Client: The target is an OmpR/PhoB-type domain-containing protein from an Erysipelotrichaceae bacterium, and the sequence may be one domain of it. Domains of this type are typically DNA-binding modules of bacterial response regulators. The binder is a nanobody.

Target sequence: MEINMKLHLNKETRTVTSNGKSSRLTPIEYDILSYLMKHEDEVKSPEEIYQNVWKDDPFDCHLVISVHMRHIREKIEINPSRPQLIRVLRGKGYRFRESE

Starting binder sequence: QVQLVETGGGSVQAGDSLTLSCAASERDLSNTIMGWYRQVPGKEREPVAALLVDSGGTNYADSVEGRFTISRDNAKNTMYLRMSSLKPEDTAVYYCAAYHVLMRTRRYAYWGQGTQVTVSS

A model of the two together, with the target as the first chain:
């Protein structure tokens, strides 16, 4: 049976609900996740994500984004080491998709 | 506070190699990016290389890729920049830097005092 559980993002509390579990997001985590959810199915490079959140384009964008992405996955994925919602497309970036 | 101390600068000839070291005072550098920057008088400080402590992931400026290698020895809490095939254009003051990725309001960097590298043709 396919389970179609949607993430719910509460802007006022910066809380994400996933698979019946609620977690508080840091302001940066919220901004990254909301950006990816707004652009569901689009691949976003670390540089695009960074520029959206910080309005800057630093040398080490992919390193910074990888840390925040790990923490987001710990909060929204059933198994963070086998992510289903936020996947990496090698050499391209990150994609959010809920339809799994 | 993180204190960073660079060593290993000096004068060399074009084509030579040189290794810079950066000792860090802070033991727990999780979620920390460490890096090397360089500055020529009258110009802005520019990035050279960066390393994410947690994963060992790296990035390099285009001008040094293939010639420079950033690495870290966790046991010694020391970061290195191995510079090969040095060119006169690599002449600069080199700075070690560190910052915590999870800073919420702004990104802050801790900087060493710098070490001079001079490459003669």
């Amino acid at each position: 049976m396919e389970i179609n559980m949607k993430l719910h993002l509460n802007k006022e509390t910066r809380t994400v609900t996933s698979n019946g579990k609620s977690s508080r997001l840091t302001p940066i985590e919220y901004d990254i996740l909301s950006y990816l959810m707004k652009h569901e199915d689009e691949v976003k490079s670390p540089e695009e994500i960074y520029q959206n959140v910080w309005k800057d384009d630093p040398f080490d964008c992919h390193l910074v984004i990888s840390v925040h992405m790990r923490h987001i996955r710990e909060k929204i994925e059933i198994n963070p080491s086998r992510p289903q919602l936020i996947r990496v497309l090698r050499g391209k970036g990150y994609r959010f998709r809920e339809s799994e | 506070q993180v204190q960073l101390v660079e060593t290993g600068g000096g004068s060399v000839q074009a084509g030579d190699s040189l290794t810079l070291s950066c000792a860090a005072s802070e033991r727990d550098l999780s979620n920390t990016i460490m890096g090397w920057y360089r500055q020529v008088p009258g110009k802005e400080r520019e990035p050279v290389a960066a390393l994410l402590v947690d994963s060992g992931g790296t990035n390099y400026a285009d001008s040094v890729e293939g010639r420079f290698t950033i690495s870290r020895d966790n046991a010694k809490n020391t970061m290195y920049l191995r510079m090969s095939s040095l060119k006169p254009e690599d002449t600069a003051v080199y700075y070690c830097a560190a910052y915590h990725v999870l800073m919420r309001t702004r990104r802050y960097a801790y900087w060493g005092q710098g070490t001079q590298v001079t490459v003669s043709s």

What does the site look like?

Consultant: Numbering runs sequentially along each chain. The target's site is mostly helical: Ile28 and Asp31, then Tyr50, Val53 and Trp54, then the stretch from His62 to His71. A loop with Pro58, Phe59 and Asp60 joins in. It mixes a greasy patch (Leu63, Val64, Val67) with acidic Asp31 and Asp60 and basic Arg70. Poses and binding outcomes alike are computed, not measured, and may be mistaken. "The reference" means the best design so far.

Client: Val101 sits in the binder's CDR3. What is the expected binding outcome of aspartate in place of Val101?

Consultant: Probably diminished binding, so the reference stays. Val101 nestles against target Val64, Val67 and His68, and its backbone hydrogen-bonds to His68. Asp101 has no steady target contact. Neighbouring binder residues pick up some replacements, including backbone hydrogen bonds from Leu102 to His68 and Thr105 to Trp54, but Tyr99 loses its bond to Asp60. A likely reason is that a charged side chain suits this greasy patch poorly.

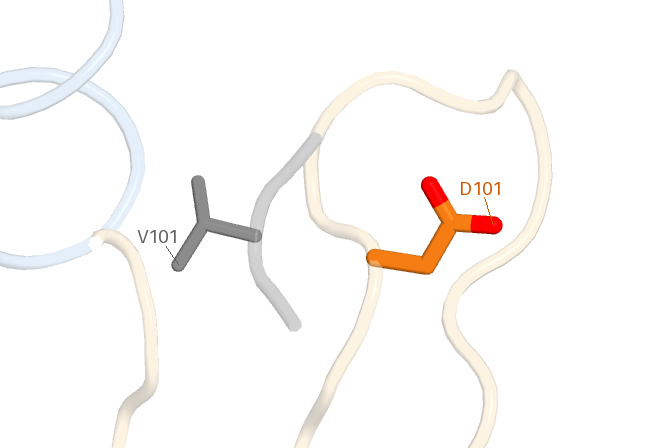
Valine to aspartate at binder position 101, old side chain gray and new one orange; no target residue is close enough to be drawn. Here and below, any dashes link polar atoms that lie close in one sampled model; the text goes by what most predictions agree on, which may be fewer bonds.

Client: Next, three substitutions together: serine in place of Asn31 in CDR1, phenylalanine in place of Leu51 in CDR2, and tyrosine in place of Leu102 in CDR3. Does this mutant enhance binding?

Consultant: No, binding is predicted to be about unaltered, and the reference stays. Asn31 hydrogen-bonds to target Arg70; Ser31 only grazes Val67. Position 51 merely brushes Leu63 either way. Leu102 rests on His71, whereas Tyr102 rests on His68. New hydrogen bonds from binder Met103, Arg104 and Arg106 to the target's Trp54, Val53 and Asp56 may offset the lost one.

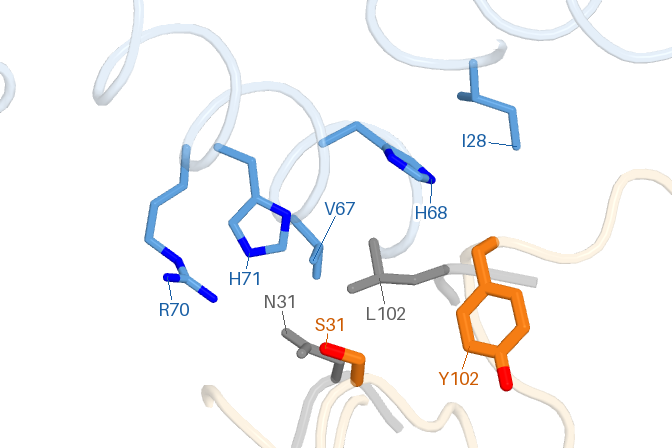
Leu102 to tyrosine and Asn31 to serine in the binder, with target Ile28, Val67, His68, Arg70 and His71.

Client: Could valine in place of Leu51, combined with serine in place of Val101, boost the binder's hold on the target?

Consultant: No, it is predicted to weaken that hold, and by a large margin; the reference stays. The model finds no dependable placement for this mutant, so there are no new contacts to read. What is at stake is mainly Val101's packing on Val64, Val67 and His68, since Leu51 does little. Small, polar serine probably fills that patch badly, though the pair is not separated.

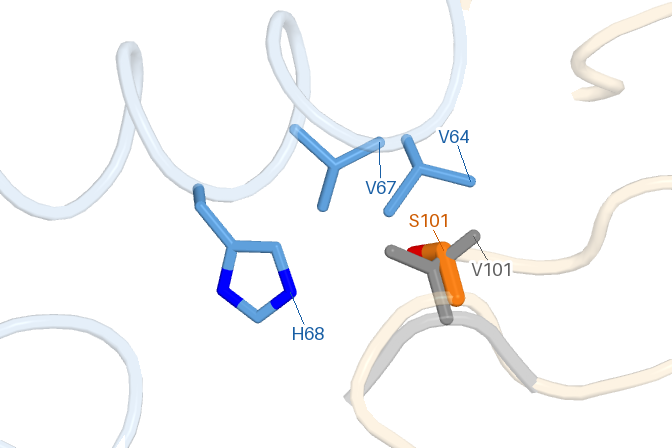
Valine to serine at binder position 101, with target Val64, Val67 and His68.

Client: If the binder carried asparagine in place of His100 and histidine in place of Met103, both in CDR3, would its binding get stronger?

Consultant: Yes, it is predicted to get stronger, and this mutant becomes the reference. The contacts hardly say why. Position 100 has no steady target contact before or after, and Met103's faint touch on Ile28 disappears. Elsewhere, binder Asn31 gains a hydrogen bond to target His71 while Leu102 loses its packing there. Neither substitution can be credited alone.

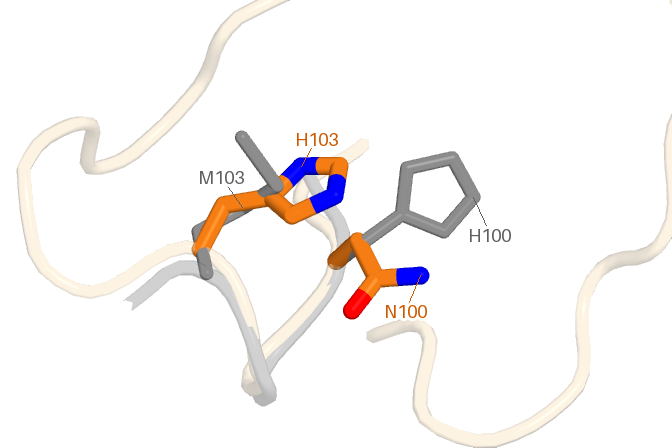
Met103 to histidine and His100 to asparagine in the binder; no target residue is close enough to be drawn.

Client: On that new reference, take serine in place of Ala50 in CDR2, with arginine in place of Val101 and histidine in place of Arg104 in CDR3. What is the expected outcome?

Consultant: Probably much diminished binding; the reference stays. In the reference, Ala50 lies against target Phe59, Val101 fills its usual patch, and Arg104 packs on Ile28 and Trp54. The mutant yields no trustworthy pose. A large, charged arginine among Val64 and Val67 is a plausible problem, but three substitutions share the blame.

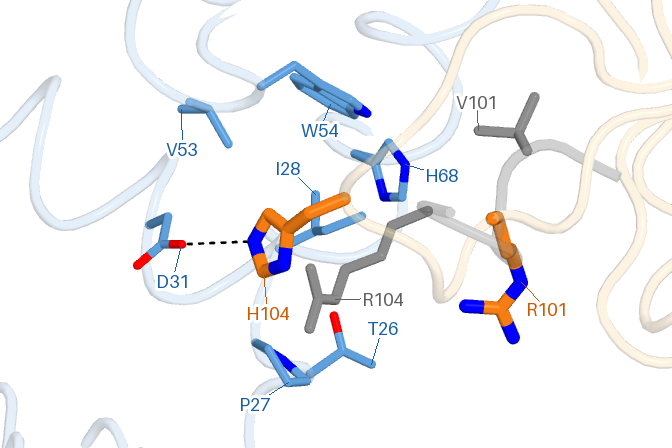
Arg104 to histidine and Val101 to arginine in the binder, with target Thr26, Pro27, Ile28, Asp31, Val53, Trp54 and His68.

Client: Leu52 is in CDR2. Does valine in place of Leu52 enhance binding?

Consultant: No, it is predicted to reduce binding, and the reference stays. Val52 still packs on target Leu63 and Val67, as Leu52 does. The losses are nearby: binder Asn31 gives up its contact with Val67 and its hydrogen bond to Arg70, and Ile33 leaves Asp60. Asn59 gains a contact with Leu63. The shorter side chain may simply fill the space less well.

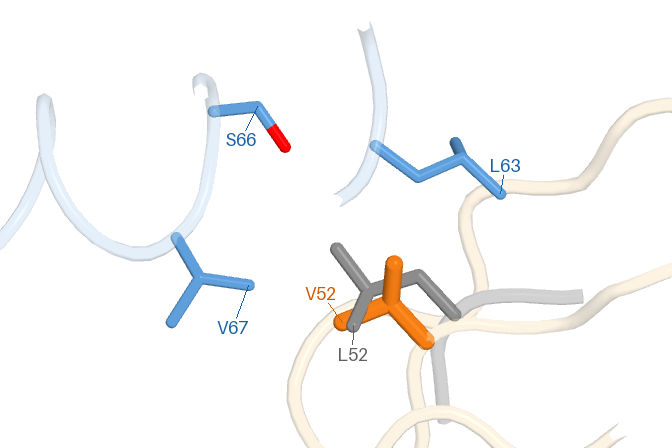
Leucine to valine at binder position 52, with target Leu63, Ser66 and Val67.

Client: Could valine in place of Tyr99 and phenylalanine in place of Leu102, both in CDR3, tighten binding?

Consultant: No, the pair is predicted to weaken it, and the reference stays. Tyr99 only skims target Val64 in the reference, and Val99 has no steady contact. Phe102 actually gains packing on His68 and His71, where Leu102 has only glancing contacts. Meanwhile binder Asn31 loses its contact with Val67 and its hydrogen bond to His71. The added aromatic contact perhaps does not repay those losses.

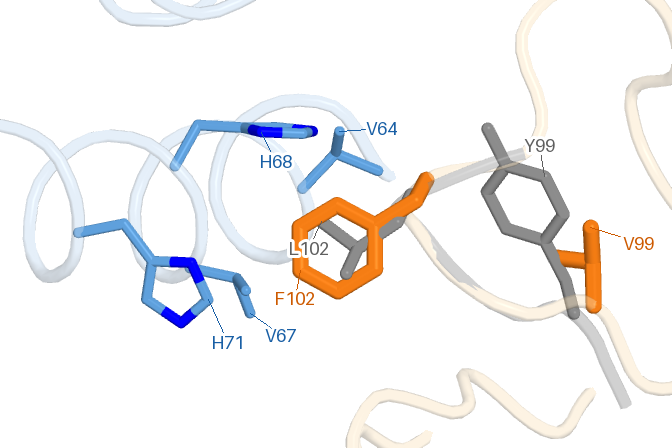
Leu102 to phenylalanine and Tyr99 to valine in the binder, with target Val64, Val67, His68 and His71.

Client: If the binder carried methionine in place of Leu52 and tryptophan in place of Val101, would binding get stronger?

Consultant: No, it would be expected to weaken greatly, so the reference stays. Both replaced residues sit on the greasy patch, Leu52 on target Leu63 and Val67, Val101 on Val64, Val67 and His68. No reliable pose emerges for the mutant. Tryptophan is greasy but far bulkier than valine, so crowding is a reasonable guess; the methionine may contribute too.

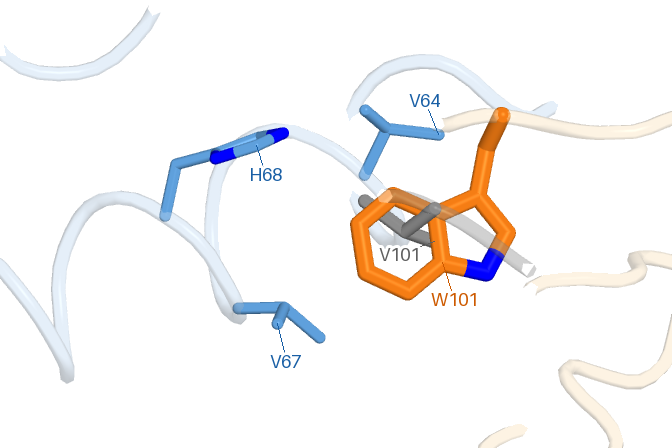
Valine to tryptophan at binder position 101, with target Val64, Val67 and His68.

Client: Ile33 sits in CDR1. What is the expected outcome of valine in place of Ile33?

Consultant: Probably improved binding, and the mutant becomes the reference. Ile33 packs on target Asp60, Leu63 and Val64; Val33 keeps the first two and gives up Val64. Binder Arg106 gains packing on Pro58. The slightly smaller side chain may let the surrounding interface settle better, since its own contacts do not increase.

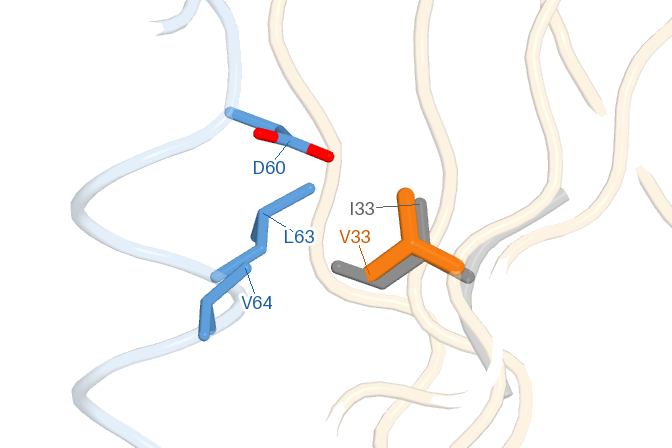
Isoleucine to valine at binder position 33, with target Asp60, Leu63 and Val64.

Client: With Val33 in place, does the mutant with valine for Ala50 and tyrosine for Leu102 enhance binding?

Consultant: No, it is predicted to reduce binding severely; the reference stays. On paper both gain: Val50 touches target Asp60 as well as Phe59, and Tyr102 packs on Thr26, His68 and His71 with a hydrogen bond to His71. Tyr99 also bonds to Asp60. But binder Val33 loses Asp60 and Leu63, and Asn59 loses its packing on Phe59. The bulkier side chains may push neighbours away; which one matters more is unresolved.

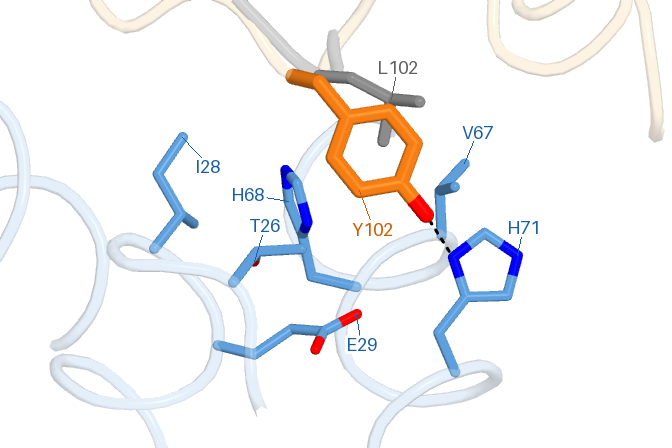
Leucine to tyrosine at binder position 102, with target Thr26, Ile28, Glu29, Val67, His68 and His71.

Client: Could leucine in place of Met34, in CDR1, boost binding?

Consultant: No, binding likely stays about level, and the reference stays. Neither Met34 nor Leu34 makes a steady target contact, and swapping one greasy side chain for another is a mild change.

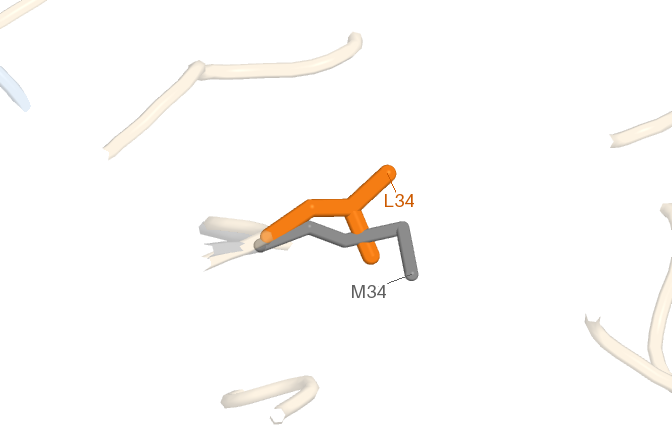
Methionine to leucine at binder position 34; no target residue is close enough to be drawn.

Client: If the binder carried tryptophan in place of Ala50, phenylalanine in place of Gly57, also in CDR2, and phenylalanine in place of His103, would binding get stronger?

Consultant: No, a large loss is predicted instead, and the reference stays. Ala50 packs on target Phe59, Gly57 just grazes Leu63, and His103 lightly touches Ile28 and Trp54. The mutant has no pose worth trusting. Three bulky aromatics replacing smaller residues may be too much to accommodate, but the effects cannot be divided.

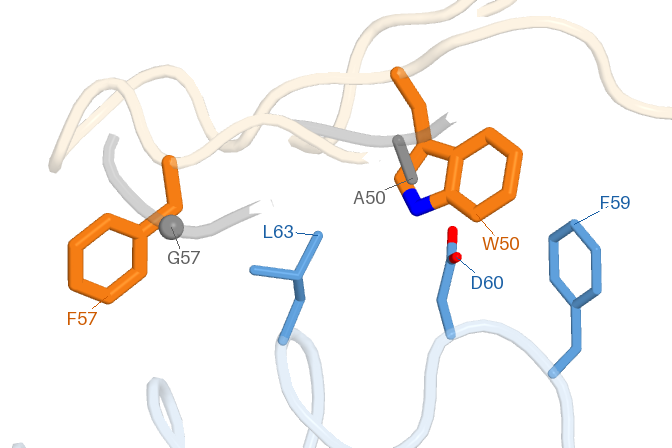
Ala50 to tryptophan and Gly57 to phenylalanine in the binder, with target Phe59, Asp60 and Leu63.

Client: What is the expected outcome with tryptophan in place of Ala50, isoleucine in place of Gly57 and serine in place of Leu102?

Consultant: Probably far weaker binding; the reference stays. Again the model settles on no dependable pose. Ala50's packing on target Phe59 is the only firm contact at these positions, as Gly57 and Leu102 touch the target lightly. Added bulk in CDR2 is a plausible cause, not an isolated one.

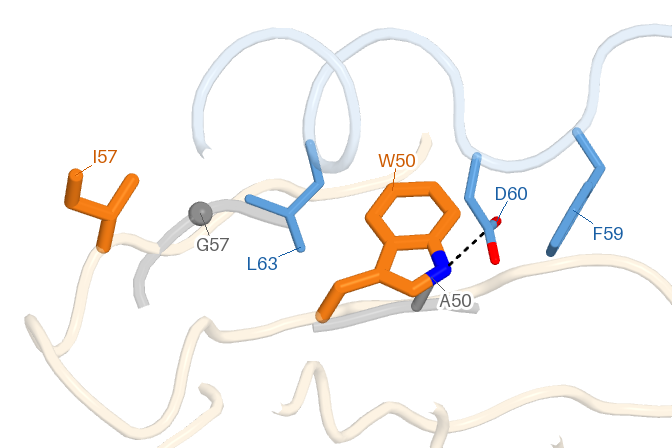
Ala50 to tryptophan and Gly57 to isoleucine in the binder, with target Phe59, Asp60 and Leu63.

Client: Does isoleucine in place of Arg104, in CDR3, enhance binding?

Consultant: No, it is predicted to reduce binding greatly, and the reference stays. Arg104 packs on target Ile28, forms a salt bridge with Asp31, hydrogen-bonds to the backbone of Val53, and uses its own backbone to bond to Trp54. Ile104 keeps only the Ile28 packing. Tyr99 gains contacts with Asp60 and Leu102 with His71, yet these do not appear to compensate. Isoleucine has no polar group to replace arginine's side-chain bonds.

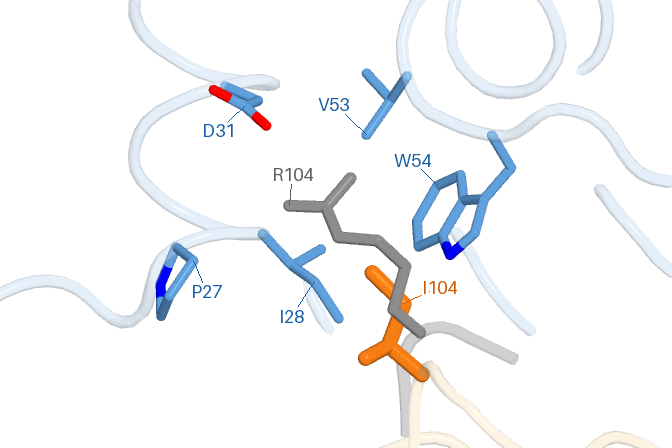
Arginine to isoleucine at binder position 104, with target Pro27, Ile28, Asp31, Val53 and Trp54.

Client: Could glutamine in place of Val101 boost binding?

Consultant: No, binding is predicted to drop by a wide margin, so the reference stays. Val101 packs on target Val64 and Val67 and bonds to His68 through its backbone; with Gln101 the pose is no longer reliable. This substitution stands alone, so the predicted loss belongs to it. A polar side chain probably sits poorly against two valines.

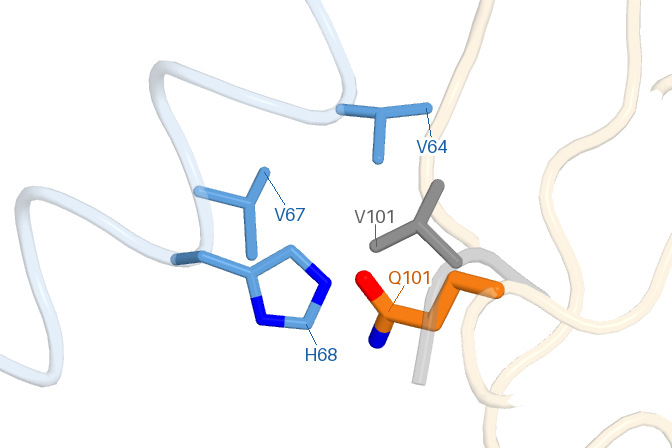
Valine to glutamine at binder position 101, with target Val64, Val67 and His68.

Client: If the binder carried leucine in place of Asn59 in CDR2, with tyrosine in place of Leu102 and isoleucine in place of Arg106 in CDR3, would binding get stronger?

Consultant: No, it would be expected to fall sharply; the reference stays. Asn59 bonds to the backbone of target Phe59 and packs on Phe59 and His62; Leu59 keeps only Phe59 and adds Asp60. Arg106 bonds to Tyr50, packs on Pro58 and pairs with Asp60, all of which Ile106 loses. Tyr102 gains packing and a hydrogen bond at His71, and Tyr99 bonds to Asp60. Losing polar partners at 59 and 106 probably outweighs this, though the shares are unknown.

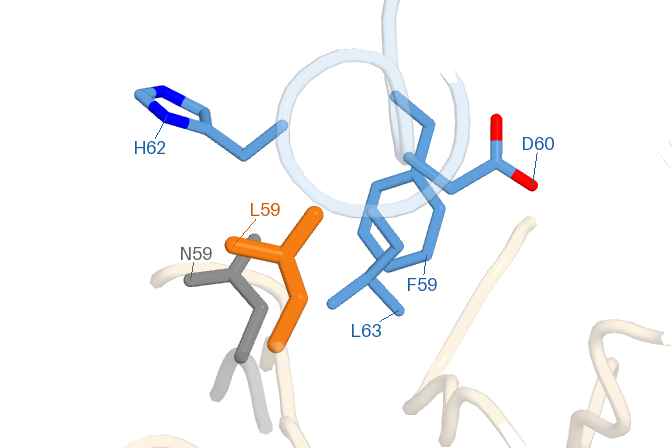
Asparagine to leucine at binder position 59, with target Phe59, Asp60, His62 and Leu63.

Client: What is the expected outcome of phenylalanine in place of Arg106 alone?

Consultant: Probably much diminished binding, and the reference stays. Phe106 has no steady target contact, so the bond to Tyr50, the packing on Pro58 and the salt bridge with Asp60 all go. Tyr99 moves onto Asp60 and Val64, apparently without making up the loss. An uncharged ring cannot form a salt bridge with the target's acidic Asp60.

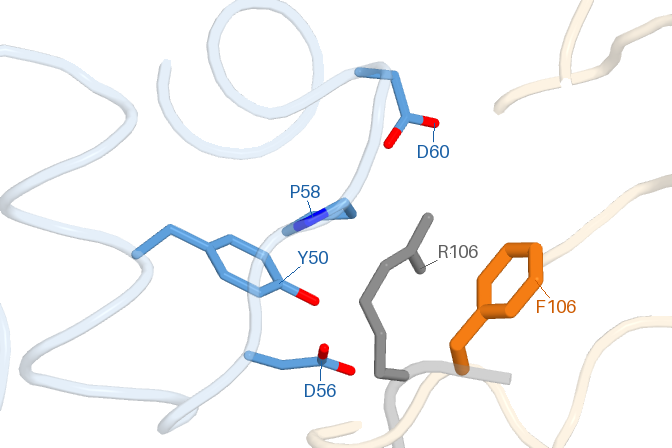
Arginine to phenylalanine at binder position 106, with target Tyr50, Asp56, Pro58 and Asp60.

Client: Does the mutant with leucine for Met34, lysine for Arg104 and serine for Thr105, the last also in CDR3, enhance binding?

Consultant: Yes, it is predicted to enhance binding, and it becomes the reference. Lys104 gives up the salt bridge with target Asp31 but keeps the Ile28 packing and both hydrogen bonds, to the backbone of Val53 and from its own backbone to Trp54. It adds packing on Val53 and Trp54. Positions 34 and 105 make no steady contact. Lysine is also long and positively charged, which may explain why the change is tolerated. Leu34 alone left predicted binding about level, so the gain probably involves the other two, alone or in combination.

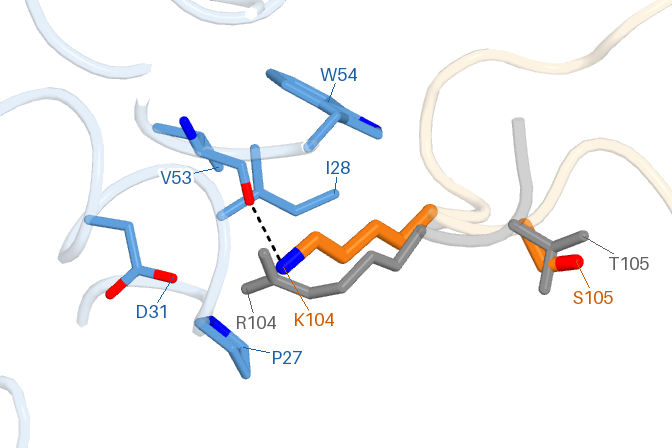
Arg104 to lysine and Thr105 to serine in the binder, with target Pro27, Ile28, Asp31, Val53 and Trp54.

Client: Which design is the overall best?

Consultant: This last one, predicted to bind far better than the starting design. It carries Val33, Leu34, Asn100, His103, Lys104 and Ser105.

Final binder sequence: QVQLVETGGGSVQAGDSLTLSCAASERDLSNTVLGWYRQVPGKEREPVAALLVDSGGTNYADSVEGRFTISRDNAKNTMYLRMSSLKPEDTAVYYCAAYNVLHKSRRYAYWGQGTQVTVSS

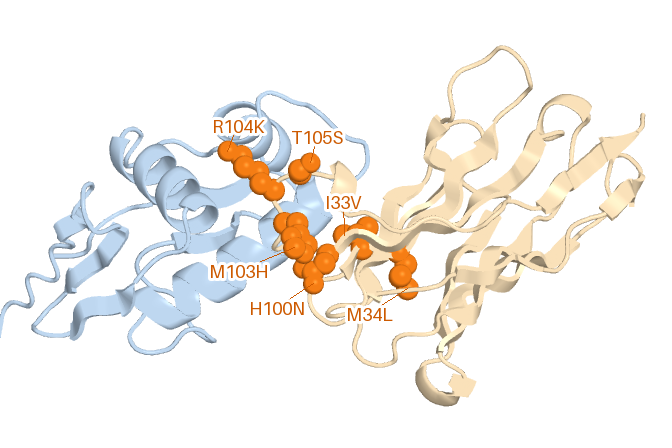
The whole final complex, target pale blue and binder pale orange, with side chains that differ from the start as orange spheres.

Client: So what does this target want from a binder?

Consultant: The predictions favor a compact, greasy centre flanked by polar anchors. Binder Val101 is the centre, against target Val64 and Val67. Aspartate and glutamine are each predicted to hurt there alone, and serine, arginine and tryptophan appear only in combinations predicted to do far worse, so polar, charged or oversized side chains are best avoided. Leu52 beside it is preferred to valine, while position 33 favors valine over isoleucine.

At the edges, position 104 wants a long, basic side chain: lysine or arginine serves near Val53 and Trp54, while isoleucine alone, and histidine in company, are predicted to cost a great deal. Arg106 should stay to meet Asp60 and Tyr50, since phenylalanine alone is predicted to be costly. Asn59, bonded to Phe59's backbone, looks worth keeping, though leucine was tried only alongside other changes. Asn31 and Asp54 both reach Arg70; Asp54 is untested, and serine at 31 came out level in a combination.

Ala50 looks best left small against Phe59, because every mutant with a larger residue there is predicted to fare far worse, but always with other substitutions present. Position 102 remains unsettled, since it too was changed only in company. Finally, a new contact is no guarantee: Tyr99's bond to Asp60 returns in several mutants predicted to be much weaker. The predictions favor protecting the established anchors over collecting extra touches.